The target is a DUF6514 family protein from Evtepia sp., or possibly one domain of it: MRKLLLGEADLTEWAGDPLTCRYQLLVRTTPPPVCCESYGISVEIVQTGEREEVWDLTVRPDRIQELAEQLIGGGVTPCSLRDIVEDWL

The starting binder is a nanobody of 121 residues: EVQLVESGGGTVQPGGSLRLSCEVSGTSVEYAALGWDRQAPGKQRELVATIFIIGRTKYADSVKGRFAISRDKDKNTVYLEMNNLKPEDTAVYYCDVEYWDEDSGSSRRSWGQGTQVTVSS

This is the structural model for those sequences.
């Protein structure tokens, strides 16, 4: 099981305080008989520690990379992550 | 064990250019977030540039448009191209990596020993 830093997005709150979202790739192996890597995504707000994780979204590296680029580019927060991912599936 | 070795520092005139290199061992530059920090005398260390695993880059406002970070997977090396250098860029530049440490089961961050960049007229 691995968690790899994919990227960050800087957000501005309504009050002007900066927020940074950190995005990690969640990697673990699927159980037999497939025995391949499965990929998920987590988002954490550095300043507050708010965090959300969704494991096992795809076994395809190209698909998870496309999702990560969309999430980071959109500045997706922990509270929105699960809904956005569910629409993506 | 992850090790980082910086090189390419030196003294240049204002407006000059330098290319810093950081050789990485113990992890792959494709599976780690890599960056450069700098620390000027009497100043706090500041983040200069980062290249993330997916290839996105992030720069400090003070260097945007002048510096470019890149990586080379074949050489397991990260670079910082510094152009239009100014006296305020004078600092020790440190390569950094954030990677997954399988032994501890956690993310870890490591820095090199640094390379001096001096911009003087």
């Amino acid at each position: 099981m691995r968690k790899l830093l994919l990227g960050e997005a800087d957000l501005t709150e309504w009050a002007g305080d900066p927020l940074t979202c950190r995005y990690q790739l969640l990697v673990r192996t699927t159980p037999p008989p497939v025995c391949c890597e499965s990929y998920g995504i987590s988002v954490e707000i550095v300043q507050t520690g708010e965090r959300e994780e969704v494991w096992d979204l795809t076994v395809r590296p190209d698909r998870i990379q496309e999702l990560a680029e969309q999430l980071i580019g959109g500045g997706v927060t922990p509270c929105s992550l699960r809904d956005i991912v569910e629409d993506w599936l | 064990e992850v090790q980082l070795v910086e090189s390419g520092g030196g003294t240049v005139q204002p407006g000059g250019s330098l290319r810093l290199s950081c050789e990485v061992s113990g992890t792959s530059v494709e599976y780690a977030a890599l960056g450069w920090d700098r620390q000027a005398p009497g100043k706090q260390r500041e983040l200069v540039a980062t290249i993330f695993i997916i290839g996105r880059t992030k720069y400090a406002d003070s260097v945007k448009g002048r510096f470019a970070i890149s990586r080379d997977k074949d050489k397991n090396t990260v670079y910082l191209e510094m152009n239009n250098l100014k006296p305020e860029d004078t600092a020790v530049y440190y390569c950094d990596v954030e990677y997954w440490d399988e032994d501890s089961g956690s993310s870890r961050r490591s820095w090199g020993q640094g390379t001096q960049v001096t911009v003087s007229s």

The site centres on a target strand running from Arg2 to Asp10, with Met1 just before it. Arg22, Gln24 and Leu25 add further strand surface, and a helical stretch presents Ile64, Gln65, Glu69, Ile72 and Gly73. Numbering is sequential along each chain and follows no antibody scheme.

At the start, the nanobody's CDR2 loop lays Phe52 and Ile53 along the strand, sets Ile54 and Arg56 against the helix, and pairs Lys58 with the target's Glu8 and Asp10. Ala33 in CDR1 touches the target's Leu5. From CDR3, Glu98 pairs with the target's Arg22, and Trp100 covers its first three residues.

All structures and outcomes here are computed, with a prediction of the interface deciding each ranking in place of an experiment. Every design edits the current lead, initially the starting nanobody, and is compared with it.

What happens when phenylalanine 52 and lysine 58 both change to arginine?

Result: The design ranks worse, and the prediction no longer places it reliably on the target. Phe52 lies across the target's Leu5, Leu6, Gly7 and Glu8, a largely nonpolar stretch that may suit a ring better than a charge. Arginine at 58 keeps the positive charge, which makes position 52 the likelier cause, though neither edit is tested alone.

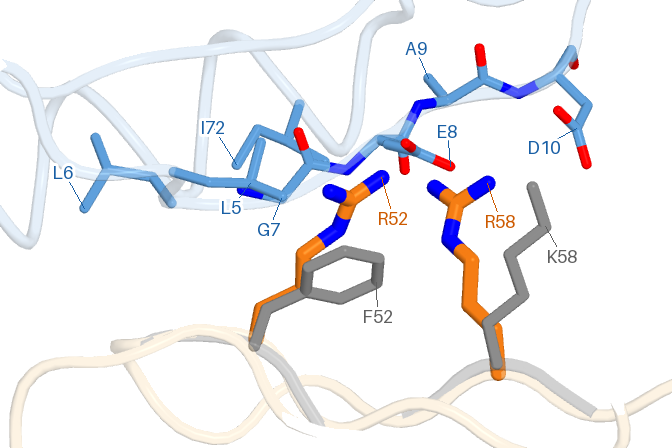
Arginines 52 and 58 laid onto the earlier pose near the target's Leu5 to Asp10, with old side chains gray, new ones orange and target residues blue. Throughout, dashed lines are the polar contacts of just the one model drawn; the text goes by what most predictions agree on, which may be fewer bonds.

How does a design fare with phenylalanine 52 to lysine and tryptophan 100 to glutamine?

Result: It ranks worse, with an uncertain placement. Trp100 packs against the target's Met1, Arg2 and Lys3 and hydrogen-bonds to the Met1 backbone. Glutamine can form hydrogen bonds but lacks that broad surface, and lysine removes the ring at 52. Either loss could matter.

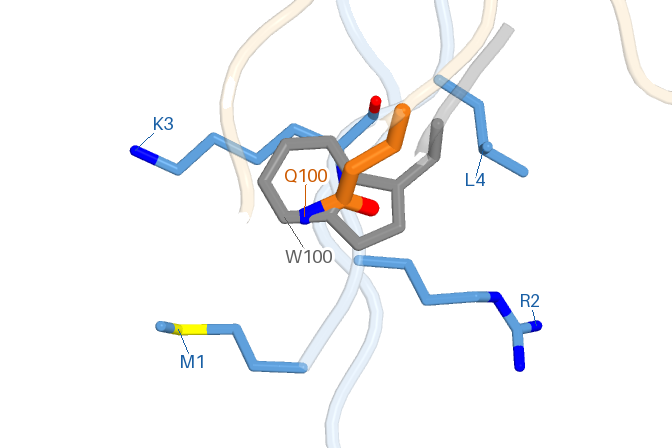
Tryptophan 100 to glutamine, overlaid on the earlier pose beside the target's Met1 to Leu4.

What follows from tyrosine 31 to aspartate with isoleucine 53 to valine?

Result: This design ranks far better and becomes the current lead. Position 31, in CDR1, only grazes the target's Leu4 before and after. Val53 gives up isoleucine's contact with Leu4, keeps Leu5 and Leu6, and gains a backbone-to-backbone hydrogen bond with Leu5. A shorter side chain may let the main chains draw closer, but the gain belongs to the pair of edits.

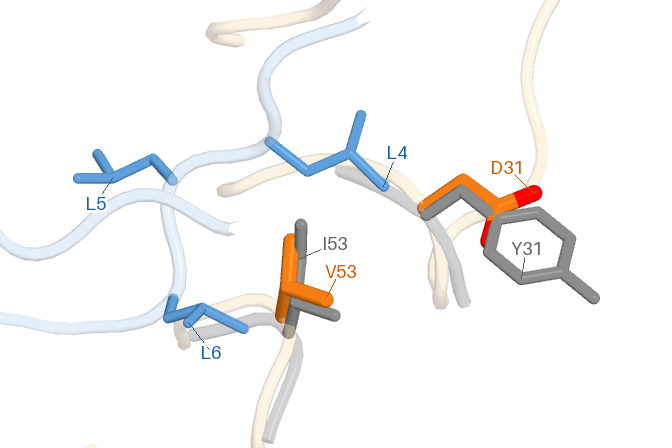
Isoleucine 53 to valine and tyrosine 31 to aspartate, with the target's Leu4, Leu5 and Leu6.

Where does phenylalanine 52 to leucine, with lysine 58 to tyrosine, place the design?

Result: It ranks far worse, and no dependable binding pose emerges. Leucine is hydrophobic but lacks the flat face that Phe52 lays on the strand. Tyrosine cannot reproduce the salt bridges from Lys58 to the target's Glu8 and Asp10.

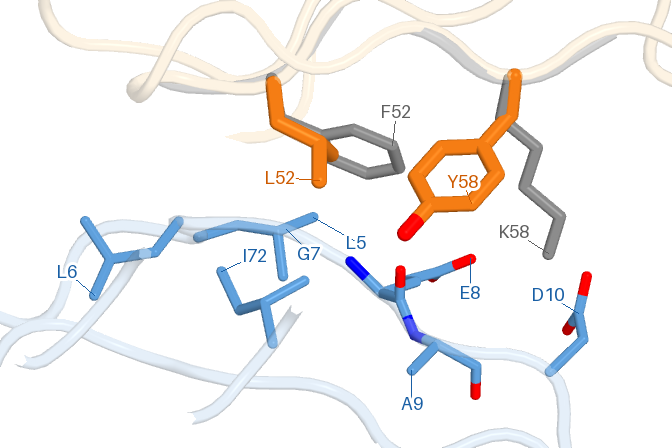
Leucine 52 and tyrosine 58 superimposed on the earlier pose, near the target's Leu5 to Asp10.

What if phenylalanine 52 and arginine 56 both become tyrosine?

Result: The ranking is worse. Tyr52 still covers the target's Leu5, Leu6 and Gly7, but misses Glu8. In the current lead, Arg56 forms a salt bridge with the target's Glu69 and rests on Ile72, whereas Tyr56 keeps only the Ile72 contact. The nanobody's Ile54 also loses touch with Glu69, so a looser hold on the helix is a plausible explanation.

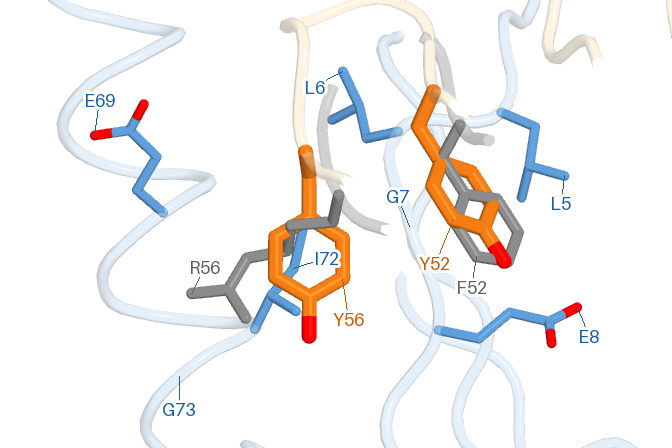
Tyrosines at 52 and 56, with the target's Leu5 to Glu8, Glu69, Ile72 and Gly73.

How does phenylalanine 52 to leucine do alongside tryptophan 100 to tyrosine?

Result: The design ranks far worse, without a trustworthy pose. Tyrosine keeps position 100 aromatic, but its smaller ring may not cover the target's Met1 to Lys3 or reach the same backbone hydrogen bond. With leucine at 52 again, the effect of Tyr100 itself is unknown.

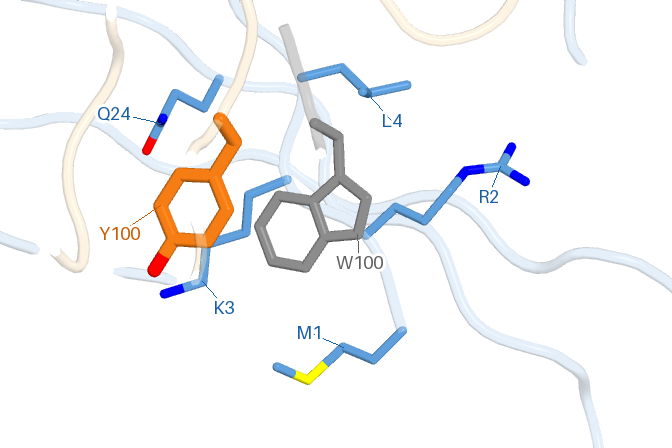
Tryptophan 100 to tyrosine, with the target's Met1 to Leu4 and Gln24.

What comes of serine 28 to aspartate and isoleucine 54 to threonine?

Result: The pair ranks better, and both edits join the current lead. Position 28, in CDR1, has no consistent target contact in either form. Ile54 packs against the target's Leu6, Glu69 and Ile72, while Thr54 keeps only Leu6 and adds a hydrogen bond to its backbone. That bond may outweigh the lost helix contacts, although an indirect effect of Asp28 is possible.

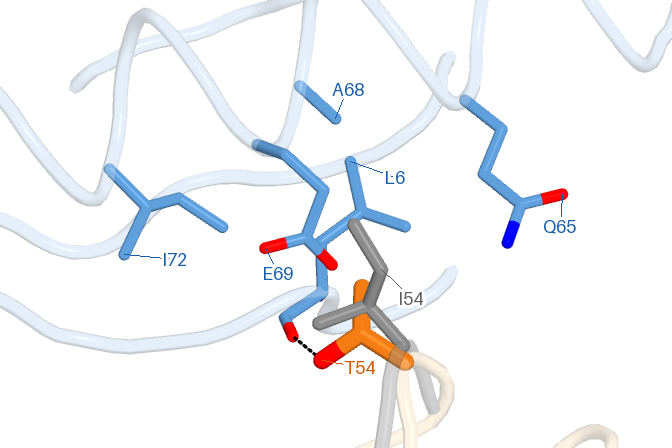
Isoleucine 54 to threonine, with the target's Leu6, Gln65, Glu69 and Ile72.

What is the effect of aspartate 31 to glutamate with arginine 56 to lysine?

Result: Although both charges are preserved, the design ranks worse. Glu31 merely brushes the target's Arg2 and Leu4. Lys56 stays against the target's Ile72 but loses the salt bridge to Glu69, which suggests that arginine's longer reach and forked tip matter here.

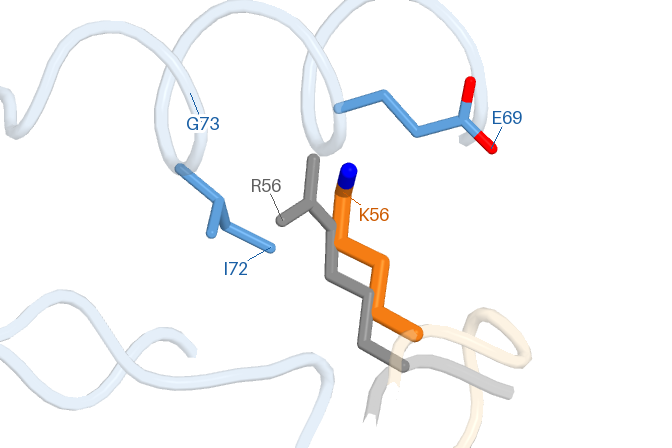
Arginine 56 to lysine, with the target's Glu69, Ile72 and Gly73.

How do aspartate 31 to glutamine and phenylalanine 52 to leucine compare with the current lead?

Result: They rank far worse, leaving the nanobody's placement unresolved. Asp31 has only a glancing contact with the target's Leu4 to lose. Leu52 has now fared badly with three different partner edits, so it is the stronger suspect.

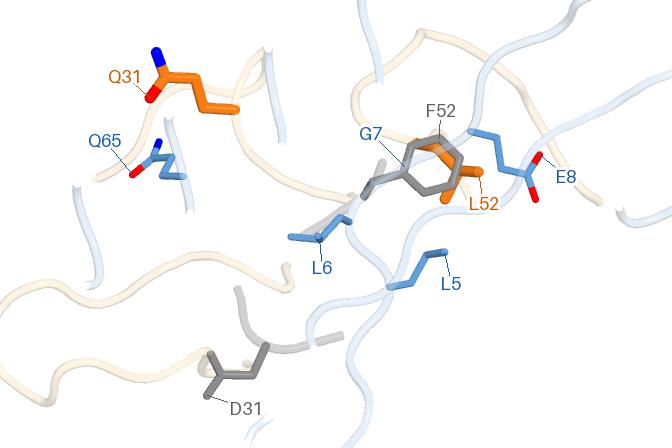
Leucine 52 and glutamine 31, with the target's Leu5 to Glu8 and Gln65.

What happens with valine 53 to aspartate and glutamate 98 to valine?

Result: A far worse ranking follows, with no reliable pose. Aspartate brings a charge to where Val53 sits against the target's Leu5 and Leu6. Valine at 98 removes the charge that pairs with the target's Arg22. Both are plausible mismatches, and their effects cannot be separated.

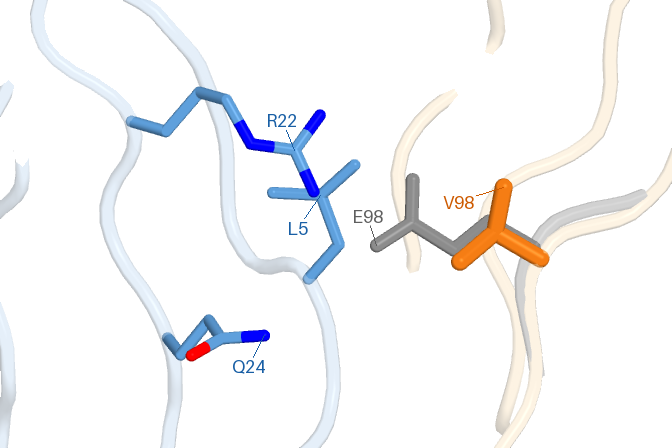
Glutamate 98 to valine, laid onto the earlier pose near the target's Leu5, Arg22 and Gln24.

How does lysine 58 to methionine fare with tryptophan 100 to lysine?

Result: This design ranks far worse and has no settled position on the target. Methionine resembles lysine in shape but cannot form salt bridges with the target's Glu8 and Asp10. Lysine at 100 replaces a broad ring with a positive charge beside the target's Arg2 and Lys3, where it may be repelled.

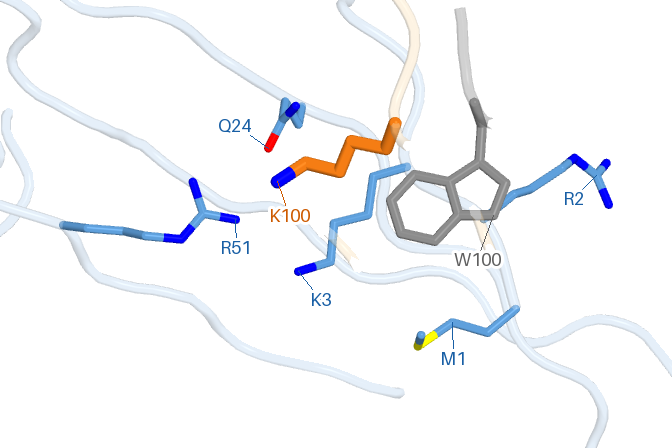
Tryptophan 100 to lysine, overlaid on the earlier pose with the target's Met1, Arg2, Lys3, Gln24 and Arg51.

What about valine 53 to tryptophan with serine 107 to glycine?

Result: The ranking is far worse, and the pose becomes uncertain. Tryptophan may be too bulky where the nanobody's backbone bonds to the target's Leu5. Ser107 only skims the target's Lys3 and Gln24, though glycine could also loosen CDR3.

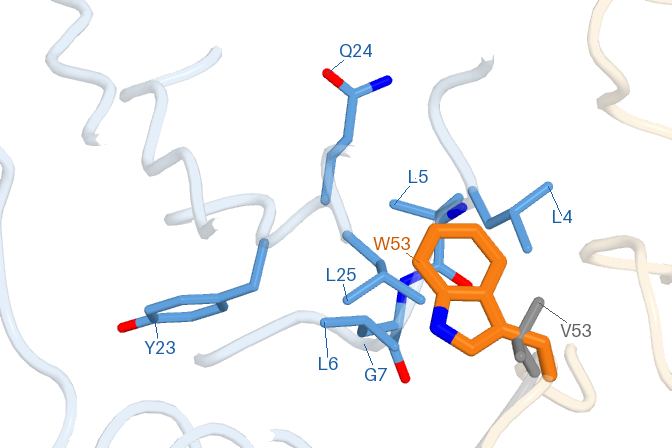
Valine 53 to tryptophan, superimposed on the earlier pose among the target's Leu4 to Gly7 and Tyr23 to Leu25.

Where does a design land with phenylalanine 52 to proline and arginine 56 to glutamine?

Result: It ranks far worse, with no dependable placement. Proline removes the aromatic face and constrains the backbone next to Val53, which hydrogen-bonds to the target strand. Neutral glutamine cannot keep the salt bridge to the target's Glu69.

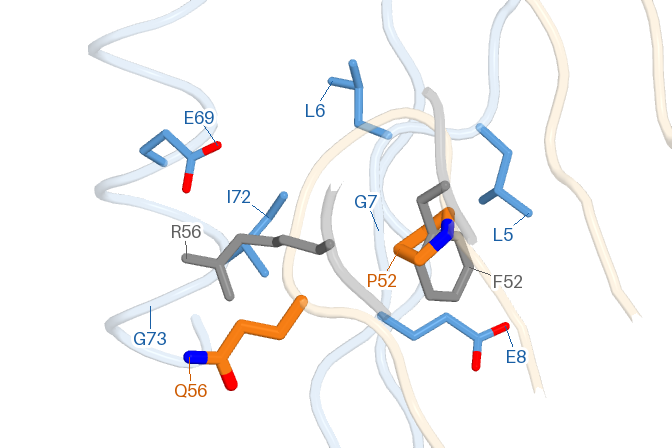
Proline 52 and glutamine 56 laid onto the earlier pose, with the target's Leu5 to Glu8, Glu69 and Ile72.

What follows from phenylalanine 52 to isoleucine and lysine 58 to leucine?

Result: Together they rank far worse, and the prediction finds no convincing pose. Branched isoleucine probably covers the target's Leu5 to Glu8 less well than a flat ring. Leucine at 58 offers the acidic Glu8 and Asp10 no countercharge.

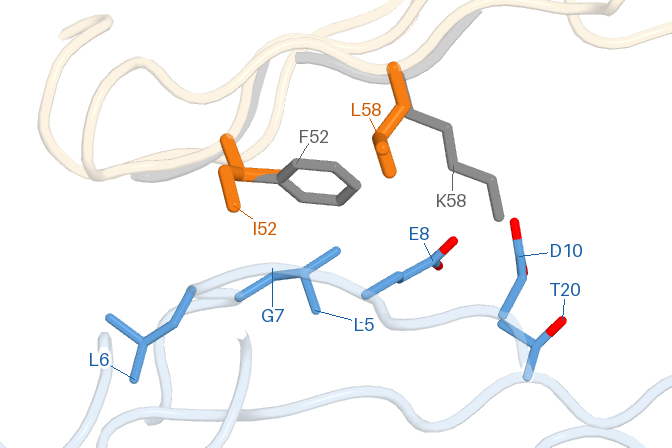
Isoleucine 52 and leucine 58 overlaid on the earlier pose, near the target's Leu5 to Glu8, Asp10 and Thr20.

How does phenylalanine 52 to tyrosine do with glutamate 98 to threonine?

Result: The design ranks far worse and cannot be placed reliably. Threonine is short and neutral, so it cannot replace the salt bridge from Glu98 to the target's Arg22. Since Tyr52 keeps a pose when paired with Tyr56, the edit at 98 is the likelier cause.

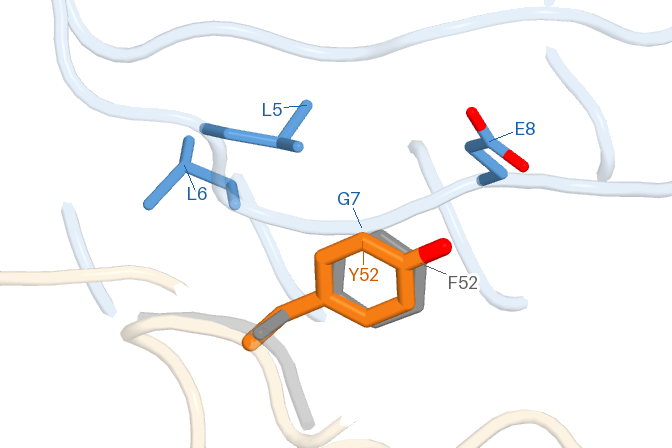
Phenylalanine 52 to tyrosine, with the target's Leu5 to Glu8.

What happens when phenylalanine 52 to tyrosine comes with threonine 54 to phenylalanine?

Result: This design ranks better and takes over as the current lead. Tyr52 keeps the ring's contacts with the target's Leu5 to Glu8 and adds a hydrogen bond to Glu8. Phe54 gives up threonine's hydrogen bond but extends its packing from the target's Leu6 to Leu25, Ile64 and Gln65, apparently filling a mostly hydrophobic space between strands and helix. Meanwhile the nanobody's Val53 shifts its packing from Leu5 to Leu4, and Lys58 loses its salt bridge with Glu8. The new contacts seem to outweigh the losses, though neither edit can take sole credit.

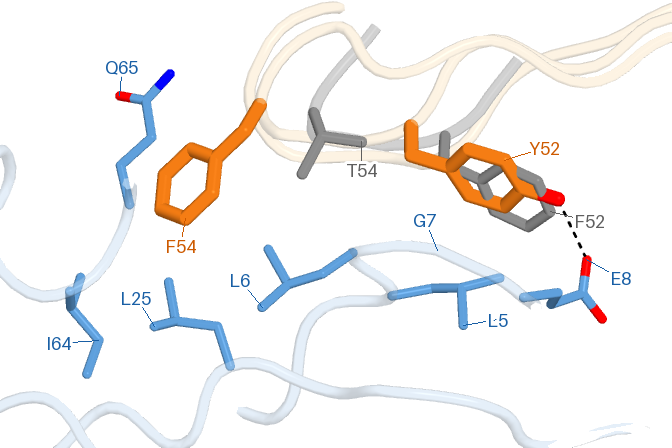
Tyrosine 52 and phenylalanine 54, with the target's Leu5 to Glu8, Leu25, Ile64 and Gln65.

What comes of tyrosine 52 to serine with arginine 56 to glutamine?

Result: It ranks far worse, with its pose in doubt. Serine keeps a hydroxyl but has no ring to cover the target strand, and is probably too short to reach Glu8 as tyrosine does. Glutamine again removes the charge facing the target's Glu69.

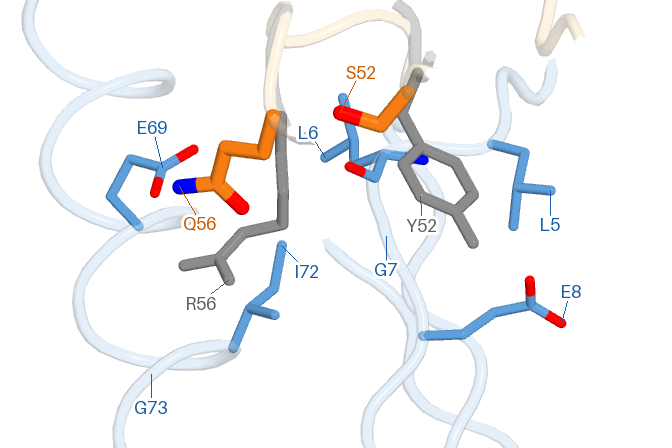
Serine 52 and glutamine 56 superimposed on the earlier pose, with the target's Leu5 to Glu8, Glu69 and Ile72.

The best design overall carries Asp28, Asp31, Tyr52, Val53 and Phe54. It ranks far better than the start, and its predicted interface is confident: EVQLVESGGGTVQPGGSLRLSCEVSGTDVEDAALGWDRQAPGKQRELVATIYVFGRTKYADSVKGRFAISRDKDKNTVYLEMNNLKPEDTAVYYCDVEYWDEDSGSSRRSWGQGTQVTVSS

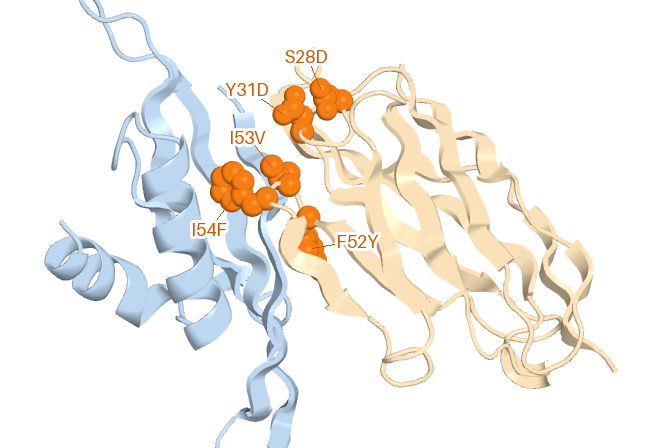
The final complex, with the target pale blue, the nanobody pale orange and side chains that differ from the start as orange spheres.

The predictions favor a binder whose CDR2 lies closely along the target's first strand. Position 52 calls for an aromatic ring, phenylalanine or tyrosine, over the target's Leu5 to Glu8. Position 53 suits a compact nonpolar residue such as valine, with its backbone bonded to the target's Leu5. Position 54 allows more variety: threonine can bond to the target's Leu6 backbone, while the best design reaches Leu25 and Ile64 with phenylalanine.

Around this core, the favored arrangement has Arg56 paired with the target's Glu69, Lys58 with Asp10, and Glu98 with Arg22. Trp100 covers the target's Met1 to Lys3, and Ala33 rests on its Leu5. The nanobody's Asp28 and Asp31 are carried along, but their contacts do not explain any gain.

Because every design pairs two edits, these preferences are inferences. They argue against a nonaromatic residue at 52, charge or great bulk at 53, replacing Trp100, and removing the three salt bridges, even by an edit as mild as arginine 56 to lysine.